# Mutating a minibinder against molybdopterin-guanine dinucleotide biosynthesis protein A

The target is molybdopterin-guanine dinucleotide biosynthesis protein A from Microbacteriaceae.

Target sequence: MLLDAIVLAGGKSSRLSGVPKATLTWRGSTLLQNTIDAVLDAGARRVAVVGPGPDVGPGAAGPDARGPGSQVLFAREDPPFGGPASAVAAGMRALQDLDNSAGHLVLVLACDMPRVAAAVAQLVDAAPLLSRDGLVLLDAAGMRQPLAAVYGRSALADAVDGLRASSRLDGASMRSLISVLDLVELPDGRESTRDVDTWEDASAFGIERPDDTLPTSETLPTSNTLPTREGVDHE

Starting binder: SMRYRPLTPEEKAEKSREFARYVREKGIKVVSGAVIVSDLTPEERREVVRFWLEYEGLEPDDESIEKMARHFAQ

Computed backbone of the complex, before any changes:
Amino acid sequence: MLLDAIVLAGGKSSRLSGVPKATLTWRGSTLLQNTIDAVLDAGARRVAVVGPGPDVGPGAAGPDARGPGSQVLFAREDPPFGGPASAVAAGMRALQDLDNSAGHLVLVLACDMPRVAAAVAQLVDAAPLLSRDGLVLLDAAGMRQPLAAVYGRSALADAVDGLRASSRLDGASMRSLISVLDLVELPDGRESTRDVDTWEDASAFGIERPDDTLPTSETLPTSNTLPTREGVDHE
Amino acid sequence: SMRYRPLTPEEKAEKSREFARYVREKGIKVVSGAVIVSDLTPEERREVVRFWLEYEGLEPDDESIEKMARHFAQ
């Protein structure tokens, strides 16, 4: 089984006072590091980490990696804030431009699940018998988790191309992207898809809040108030 | 432990110019907007990690940078 991975490190953290979820620390490692570890340990050969990071300039091409073992790439979202389907497209493009062997399967993961290693294990254990377009975990409510999933590379590429060809890629949801895929649904038997969306979630996992976060009372959203666990003092 | 102070758009633009300068000065390859971090030297990996964390508004300490940079050497 040839396996690559796309790890989504971007997105707004409106209920975390804007703090990037990828950088929250759980058990001595950031959530991003934890997610990268999980996919590498599962045998991913190449990992595209997609986030809003600093611009490096126009798209240059170059030869493949020169070292042995797995490759980790940092890919920039393009456009910024284009939504998760656009971020997946950026990751797929980064993986496709490498001239070495391409994986036949692509793990696609958000970085906001502290127990992501169990999610990856469930997906990889089921993936060798996959005869459809992909495998998605269902959360406890039975909802598909398109960012806790493994997809056939060609099927995912065709789905991205379809949105691009109809000018619907920018701003597209993952639900839109996967709507054309024939997916196997796997109930999450390990509560591995629980994510961090609020400081209450972070506290429940034992994740530390960074110092000097924005005060919630000055940035209060209309429908999803973001109280800080610290009741804090700062901006 | 890391401190968080979100960057303004102007600060983000300056961080991007600094990073692009670093990438060019070091001859770091960019493949379709991606940096292959596993191909970098240890010093280069630490700087790339620092630029990404600072761009996101964090003030990382050396321990956090080193831990993350070592991980990407795989």
């Amino acid at each position: 089984m040839l396996l690559d991975a796309i790890v989504l490190a971007g997105g707004k953290s409106s209920r975390l006072s804007g703090v990037p979820k990828a950088t929250l620390t759980w058990r001595g490692s950031t959530l991003l590091q934890n997610t990268i570890d999980a996919v590498l340990d599962a045998g991913a050969r190449r990992v595209a980490v997609v986030g809003p990071g600093p611009d490096v300039g126009p798209g240059a091409a170059g030869p493949d990696a020169r070292g042995p073992g797995s490759q980790v790439l940092f890919a920039r979202e393009d456009p910024p804030f284009g939504g998760p389907a656009s971020a997946v497209a950026a990751g797929m493009r980064a993986l496709q431009d490498l001239d070495n062997s391409a994986g036949h399967l692509v793990l696609v993961l958000a970085c906001d699940m502290p127990r992501v290693a169990a999610a990856v294990a469930q997906l990889v254990d089921a993936a060798p018998l996959l005869s459809r377009d992909g495998l998605v975990l269902l959360d406890a409510a039975g909802m598909r988790q398109p960012l806790a999933a493994v997809y056939g590379r060609s099927a995912l590429a065709d789905a991205v191309d379809g949105l691009r060809a109809s000018s619907r890629l920018d701003g597209a949801s993952m639900r839109s992207l996967i709507s054309v895929l024939d997916l196997v649904e796997l109930p999450d038997g390990r509560e591995s898809t629980r994510d961090v969306d609020t400081w209450e979630d972070a506290s429940a996992f034992g994740i530390e809040r960074p110092d000097d976060t924005l005060p919630t009372s000055e940035t209060l959203p209309t429908s999803n108030t973001l109280p800080t666990r610290e009741g804090v003092d700062h901006e | 432990s890391m401190r968080y102070r979100p960057l303004t758009p102007e600060e983000k633009a300056e961080k991007s110019r600094e990073f692009a300068r670093y990438v060019r000065e070091k001859g770091i390859k960019v493949v379709s907007g991606a940096v292959i971090v596993s191909d970098l030297t240890p010093e280069e990996r630490r700087e790339v990690v620092r630029f990404w964390l600072e761009y996101e508004g964090l003030e990382p300490d050396d321990e956090s940078i080193e831990k993350m940079a070592r991980h990407f050497a795989q």

Every structure and binding outcome here comes from computation, not experiment.

## Design 1

The starting binder is our first template. Here we examine tyrosine in place of Val30, a loop residue resting against target Val56. Predicted binding is greatly diminished. The tyrosine keeps that contact and reaches target Ala60 and the Gly59 backbone, but binder Arg3 loses its salt bridge to target Asp212, and binder Trp52 leaves target Gly53. The ring may fit only by shifting the binder.

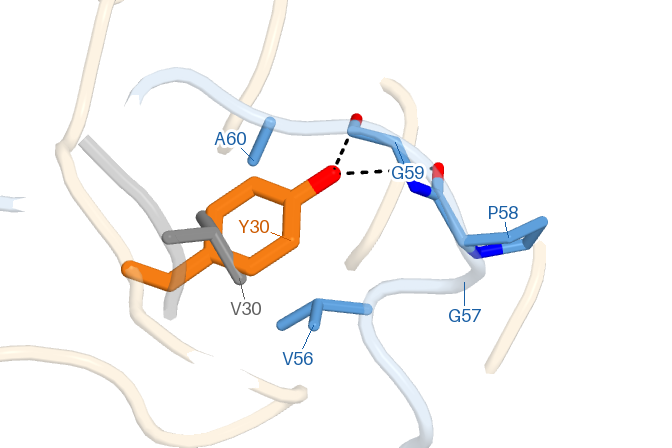
Tyrosine (orange) in place of Val30 (gray), with target Val56 through Ala60 in blue. Dashes in these pictures mark polar contacts in a single prediction; only those that persist from model to model count as bonds in the text.

## Design 2

Next comes tryptophan in place of Ala20, which grazes target Asp55 and Val56 from the binder's first helix. The model says the interface is much weaker. It finds no reliable docking arrangement, perhaps because an indole is too large for this gap.

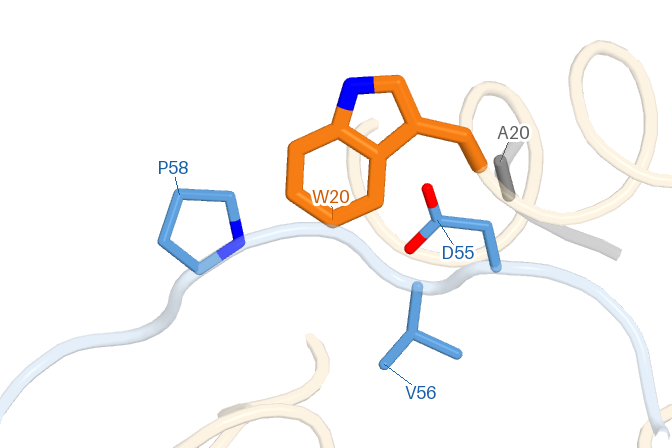
Tryptophan in place of Ala20, near target Asp55, Val56 and Pro58.

## Design 3

This design has phenylalanine in place of Ala34, whose methyl group lies against target Leu73 and Ala75. The mutation severely undermines the predicted interaction. The binder can no longer be placed with confidence, which suggests that this spot on the target's strand has no room for a ring.

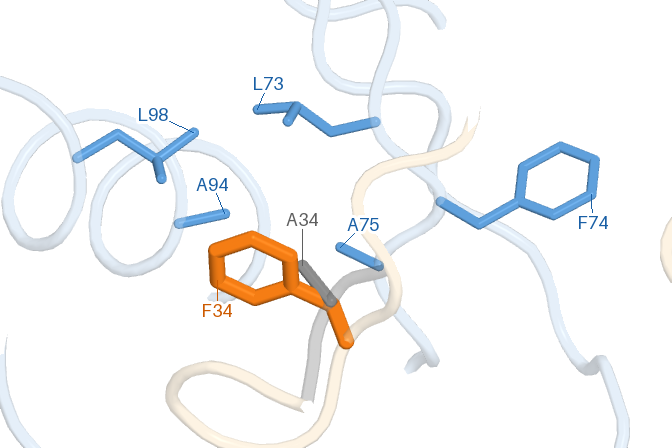
Phenylalanine in place of Ala34, by target Leu73, Phe74 and Ala75.

## Design 4

Now take arginine in place of Trp52, which extends from the second helix over target Gly51, Gly53 and Phe74. The complex is likely far looser than with the template, and no convincing pose emerges. Glycines leave backbone exposed for a flat ring to cover, and a flexible, charged arginine is probably a poor substitute.

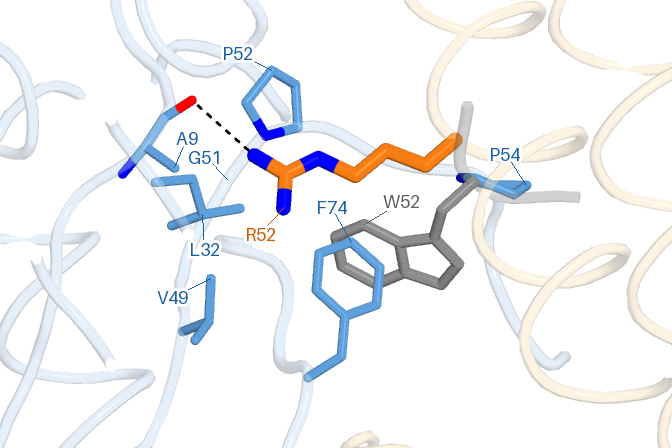
Arginine in place of Trp52, among target Gly51, Pro52, Pro54 and Phe74.

## Design 5

Here we try tryptophan in place of Val37, which makes a backbone hydrogen bond with target Val72 and leans on target Phe74. Predicted binding falls steeply. The docking becomes uncertain, plausibly because the bulky indole keeps the backbones from pairing.

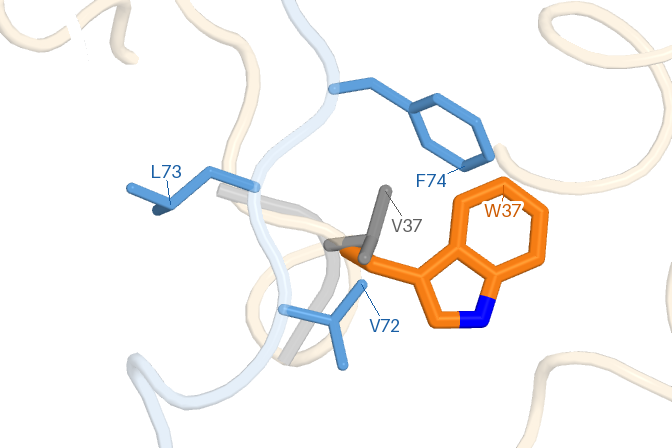
Tryptophan in place of Val37, beside target Val72, Leu73 and Phe74.

## Design 6

This one puts leucine in place of binder Ile36, a neighbour of target Leu73. The modelled interface weakens. Leucine still touches Leu73, and binder Val30 gains a backbone hydrogen bond to target Ala60, so the contacts do not explain the loss. Isoleucine's β-branching may better suit this extended stretch.

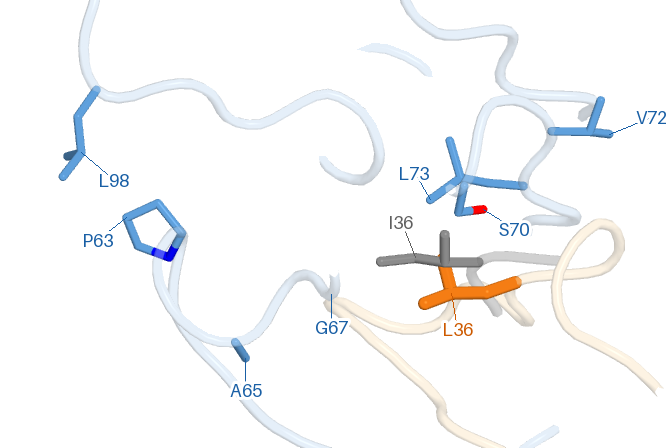
Leucine in place of binder Ile36, near target Pro63, Val72 and Leu73.

## Design 7

We return to the residue that meets target Val72 and Phe74, with isoleucine in place of Val37. The predicted interaction is essentially undisturbed, and the template stays. Isoleucine preserves the backbone bond and Phe74 contact while adding packing against Val72. The site seems to accept an extra methylene, though not tryptophan's bulk.

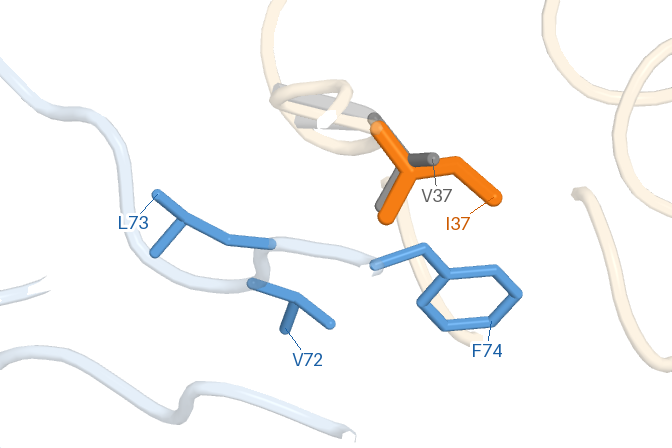
Isoleucine in place of Val37, beside target Val72, Leu73 and Phe74.

## Design 8

Consider leucine in place of Lys67, which hydrogen-bonds from the third helix to the backbone of target Gly28. The complex is likely about as tight as before, and we keep the template. Leucine only brushes target Gly28 and Thr30. The link from binder Arg3 to target Asp212 and the contact of binder Trp52 with target Gly53 also disappear, so those same losses cannot by themselves explain design 1.

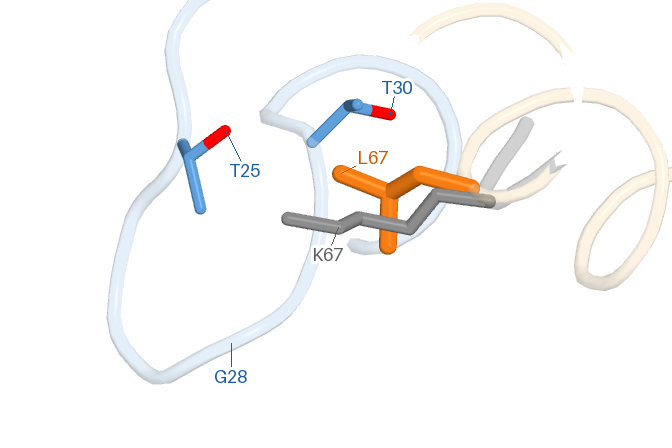
Leucine in place of Lys67, with the old binder laid onto the new pose, near target Thr25, Gly28 and Thr30.

## Design 9

Here we test glycine in place of Ala34, removing the methyl that meets target Leu73 and Ala75. Predicted binding is diminished. Glycine makes only glancing contact with target Phe74 and Ala75 and may loosen the loop. Taken with the phenylalanine result, this suggests a niche about the size of a methyl group.

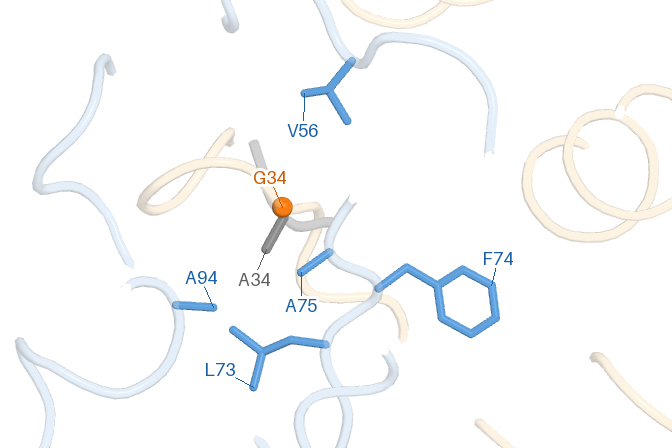
Glycine in place of Ala34, by target Leu73, Phe74 and Ala75.

## Design 10

Next is methionine in place of Leu58, a loop residue touching target Thr23. The model says the interface strengthens, and this design becomes the template. Methionine retains Thr23 and also reaches target Pro20, while binder Lys67 gains a hydrogen bond, involving backbone, with target Gln33. The longer, unbranched side chain probably spans this surface better.

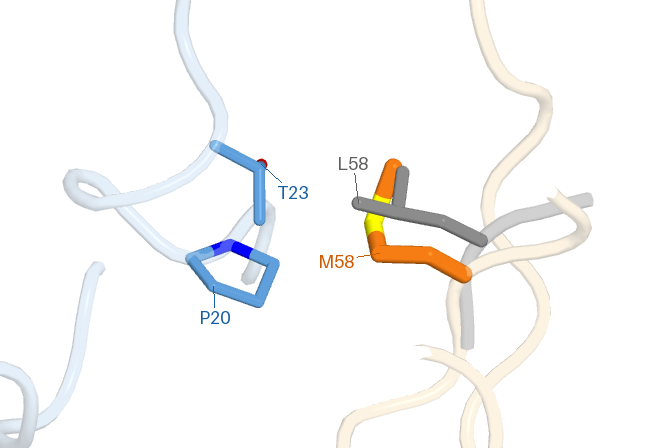
Methionine in place of Leu58, with target Pro20 and Thr23.

## Design 11

With Met58 retained, we put leucine in place of binder Phe72, which contacts target Ile36 and Phe74 from the third helix. The predicted interaction is reinforced, and the template now carries both mutations. Leucine keeps Phe74 and trades target Ile36 for target Val72. Binder Ile36 picks up target Arg66, although the recent bond to target Gln33 goes. A compact, branched side chain may sit more snugly against the strand.

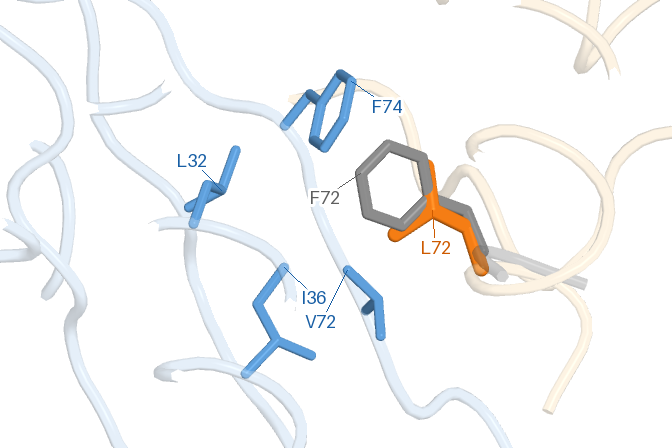
Leucine in place of binder Phe72, among target Leu32, Ile36, Val72 and Phe74.

## Design 12

This design has lysine in place of Glu56, which lies between target Pro20 and Pro52. The complex is likely much looser than with the template, and the model cannot settle on a dependable pose. The glutamate had no salt bridge to the target, so its contacts offer no clear explanation. Reversing the charge may upset the local electrostatics or the binder's own fold.

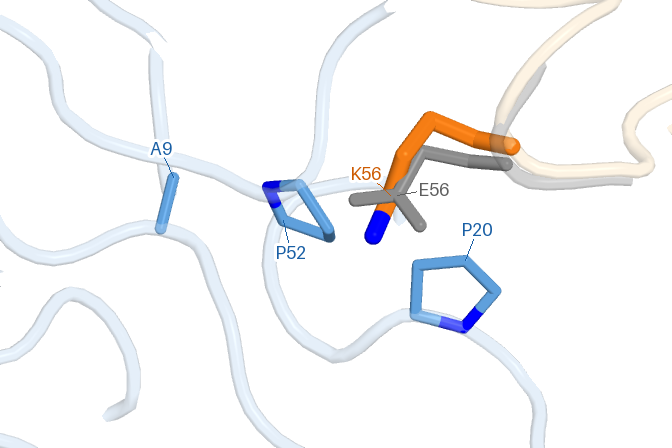
Lysine in place of Glu56, with the variant laid onto the earlier design's pose, near target Ala9, Pro20 and Pro52.

## Design 13

Here we examine histidine in place of Arg5, a loop residue with no persistent target contact. Predicted binding is practically unaffected, and the mutation is not kept. Histidine skims target Thr213, binder Arg3 gains contact with target Asp211, and binder Leu72 loses target Val72. Position 5 appears peripheral.

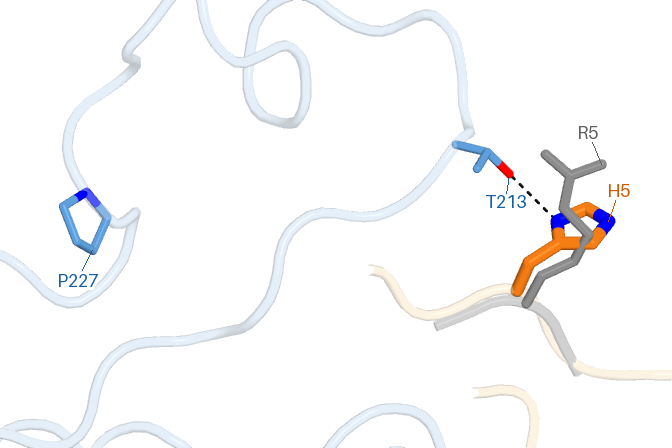
Histidine in place of Arg5, near target Thr213 and Pro227.

## Design 14

Now comes tyrosine in place of Ser16, which touches target Asp55 and hydrogen-bonds to its backbone. The modelled interface is considerably weaker. Tyrosine keeps those interactions and adds target Pro54, and new backbone bonds form to target Pro58 and Ala60. However, binder Trp52 loses target Pro54 and Ala75, so the ring may be displacing more valuable packing.

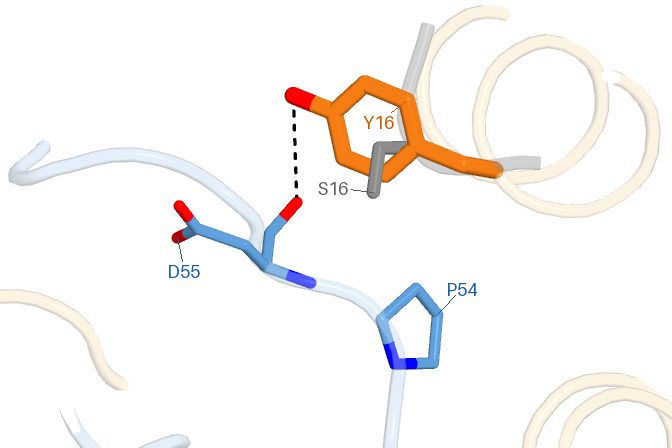
Tyrosine in place of Ser16, beside target Pro54 and Asp55.

## Design 15

We revisit the residue resting on target Val72 and Phe74, with methionine in place of binder Leu72. This undermines the predicted interaction. Methionine leaves Phe74 and only grazes target Leu32, Ile36 and Val72. All three residues tried here are hydrophobic, so leucine's advantage probably lies in its shape.

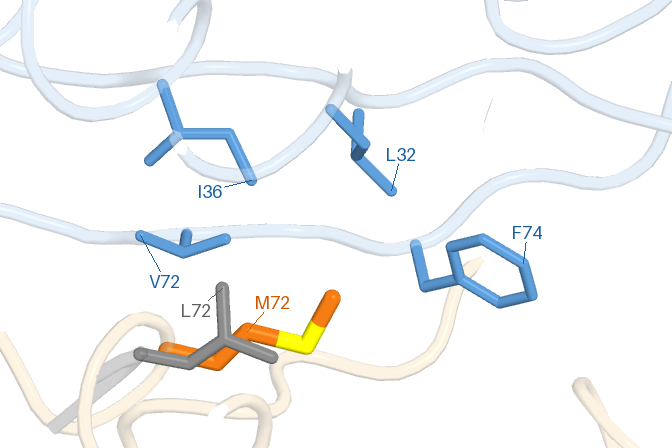
Methionine in place of binder Leu72, among target Leu32, Ile36, Val72 and Phe74.

## Design 16

Take serine in place of Tyr55, whose ring covers target Pro52, Gly53 and Pro54. The complex is likely looser than with the template. Serine reaches only Pro54, while binder Trp52 loses target Pro54 and Ala75 and binder Ser16 loses its packing against target Asp55. New backbone bonds to target Pro58 and Ala60 apparently cannot replace an aromatic face laid over prolines.

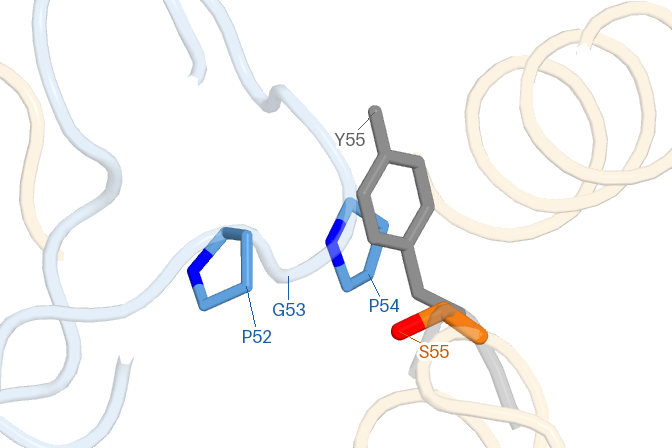
Serine in place of Tyr55, over target Pro52, Gly53 and Pro54.

## Design 17

Here we try leucine in place of Tyr4, which lies along target Gly18, Val19 and Pro20 and hydrogen-bonds to the Gly18 backbone. Predicted binding is about the same, and the tyrosine stays. Leucine holds Val19 and turns toward target Asp212 and Thr213, making a hydrogen bond to Asp212 through its backbone, while binder Met58 loses target Thr23. The gains seem to balance the losses.

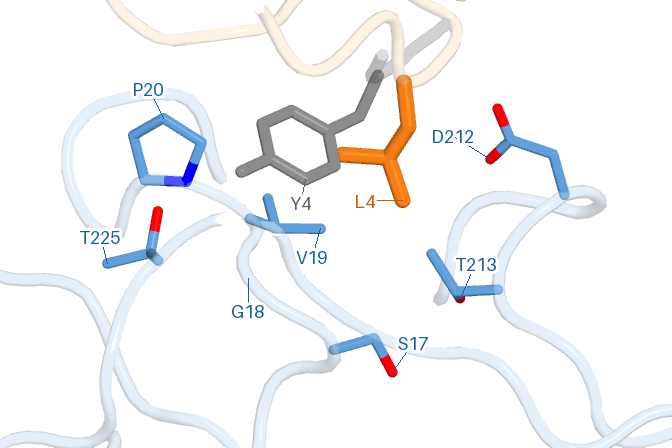
Leucine in place of Tyr4, near target Gly18, Val19, Pro20, Asp212 and Thr213.

## Design 18

This design has glutamate in place of Tyr4, the same residue that meets target Gly18 through Pro20. The model says the interface weakens markedly. Glutamate still touches Val19 but brings its charge close to target Asp211, and binder Trp52 loses target Ala75, with new contacts appearing near both binder termini. Since leucine is tolerated, repulsion and reduced hydrophobicity are likelier causes than the missing ring.

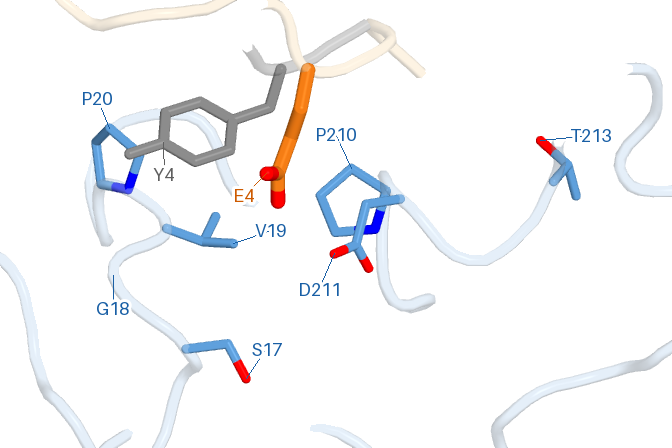
Glutamate in place of Tyr4, near target Val19, Pro20 and Asp211.

## What the predictions favor

The best binder is design 11, with methionine in place of Leu58 and leucine in place of Phe72. Its interface is modelled confidently, and its predicted binding is far better than the starting binder's.

Final binder: SMRYRPLTPEEKAEKSREFARYVREKGIKVVSGAVIVSDLTPEERREVVRFWLEYEGMEPDDESIEKMARHLAQ

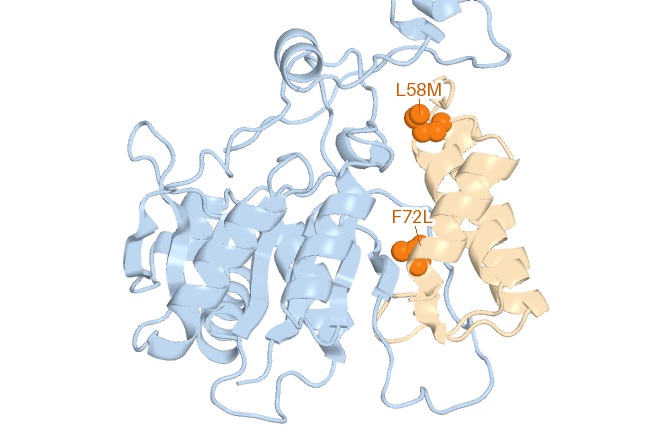
The final complex, with the target in pale blue, the binder in pale orange and the mutated side chains as orange spheres.

The predictions favor a binder that pairs its backbone, through Val35 and Val37, with the target's strand from Val72 to Phe74. Along this stretch the binder does best with alanine at 34, isoleucine at 36, and valine or isoleucine at 37. Binder Asp39 adds a salt bridge to target Arg66, though its importance is untested.

Beside the strand, the target's glycine- and proline-rich surface from Gly51 to Pro54 appears to want broad aromatic faces, supplied by binder Trp52 and Tyr55. Binder Glu56 is best retained. Methionine at binder position 58 spans target Pro20 and Thr23, and leucine at 72 suits target Val72 and Phe74 better than phenylalanine or methionine does. Binder position 4 takes tyrosine or leucine, while 5 and 67 each tolerate the substitution tried.

The predictions argue against large rings at binder positions 16, 20, 30, 34 and 37, against trimming 34 or 55, and against positive charge at 52 or 56 or negative charge at 4. Extra contacts alone are a poor guide: the modelled gains come from modest changes in the shape of hydrophobic side chains already at the interface.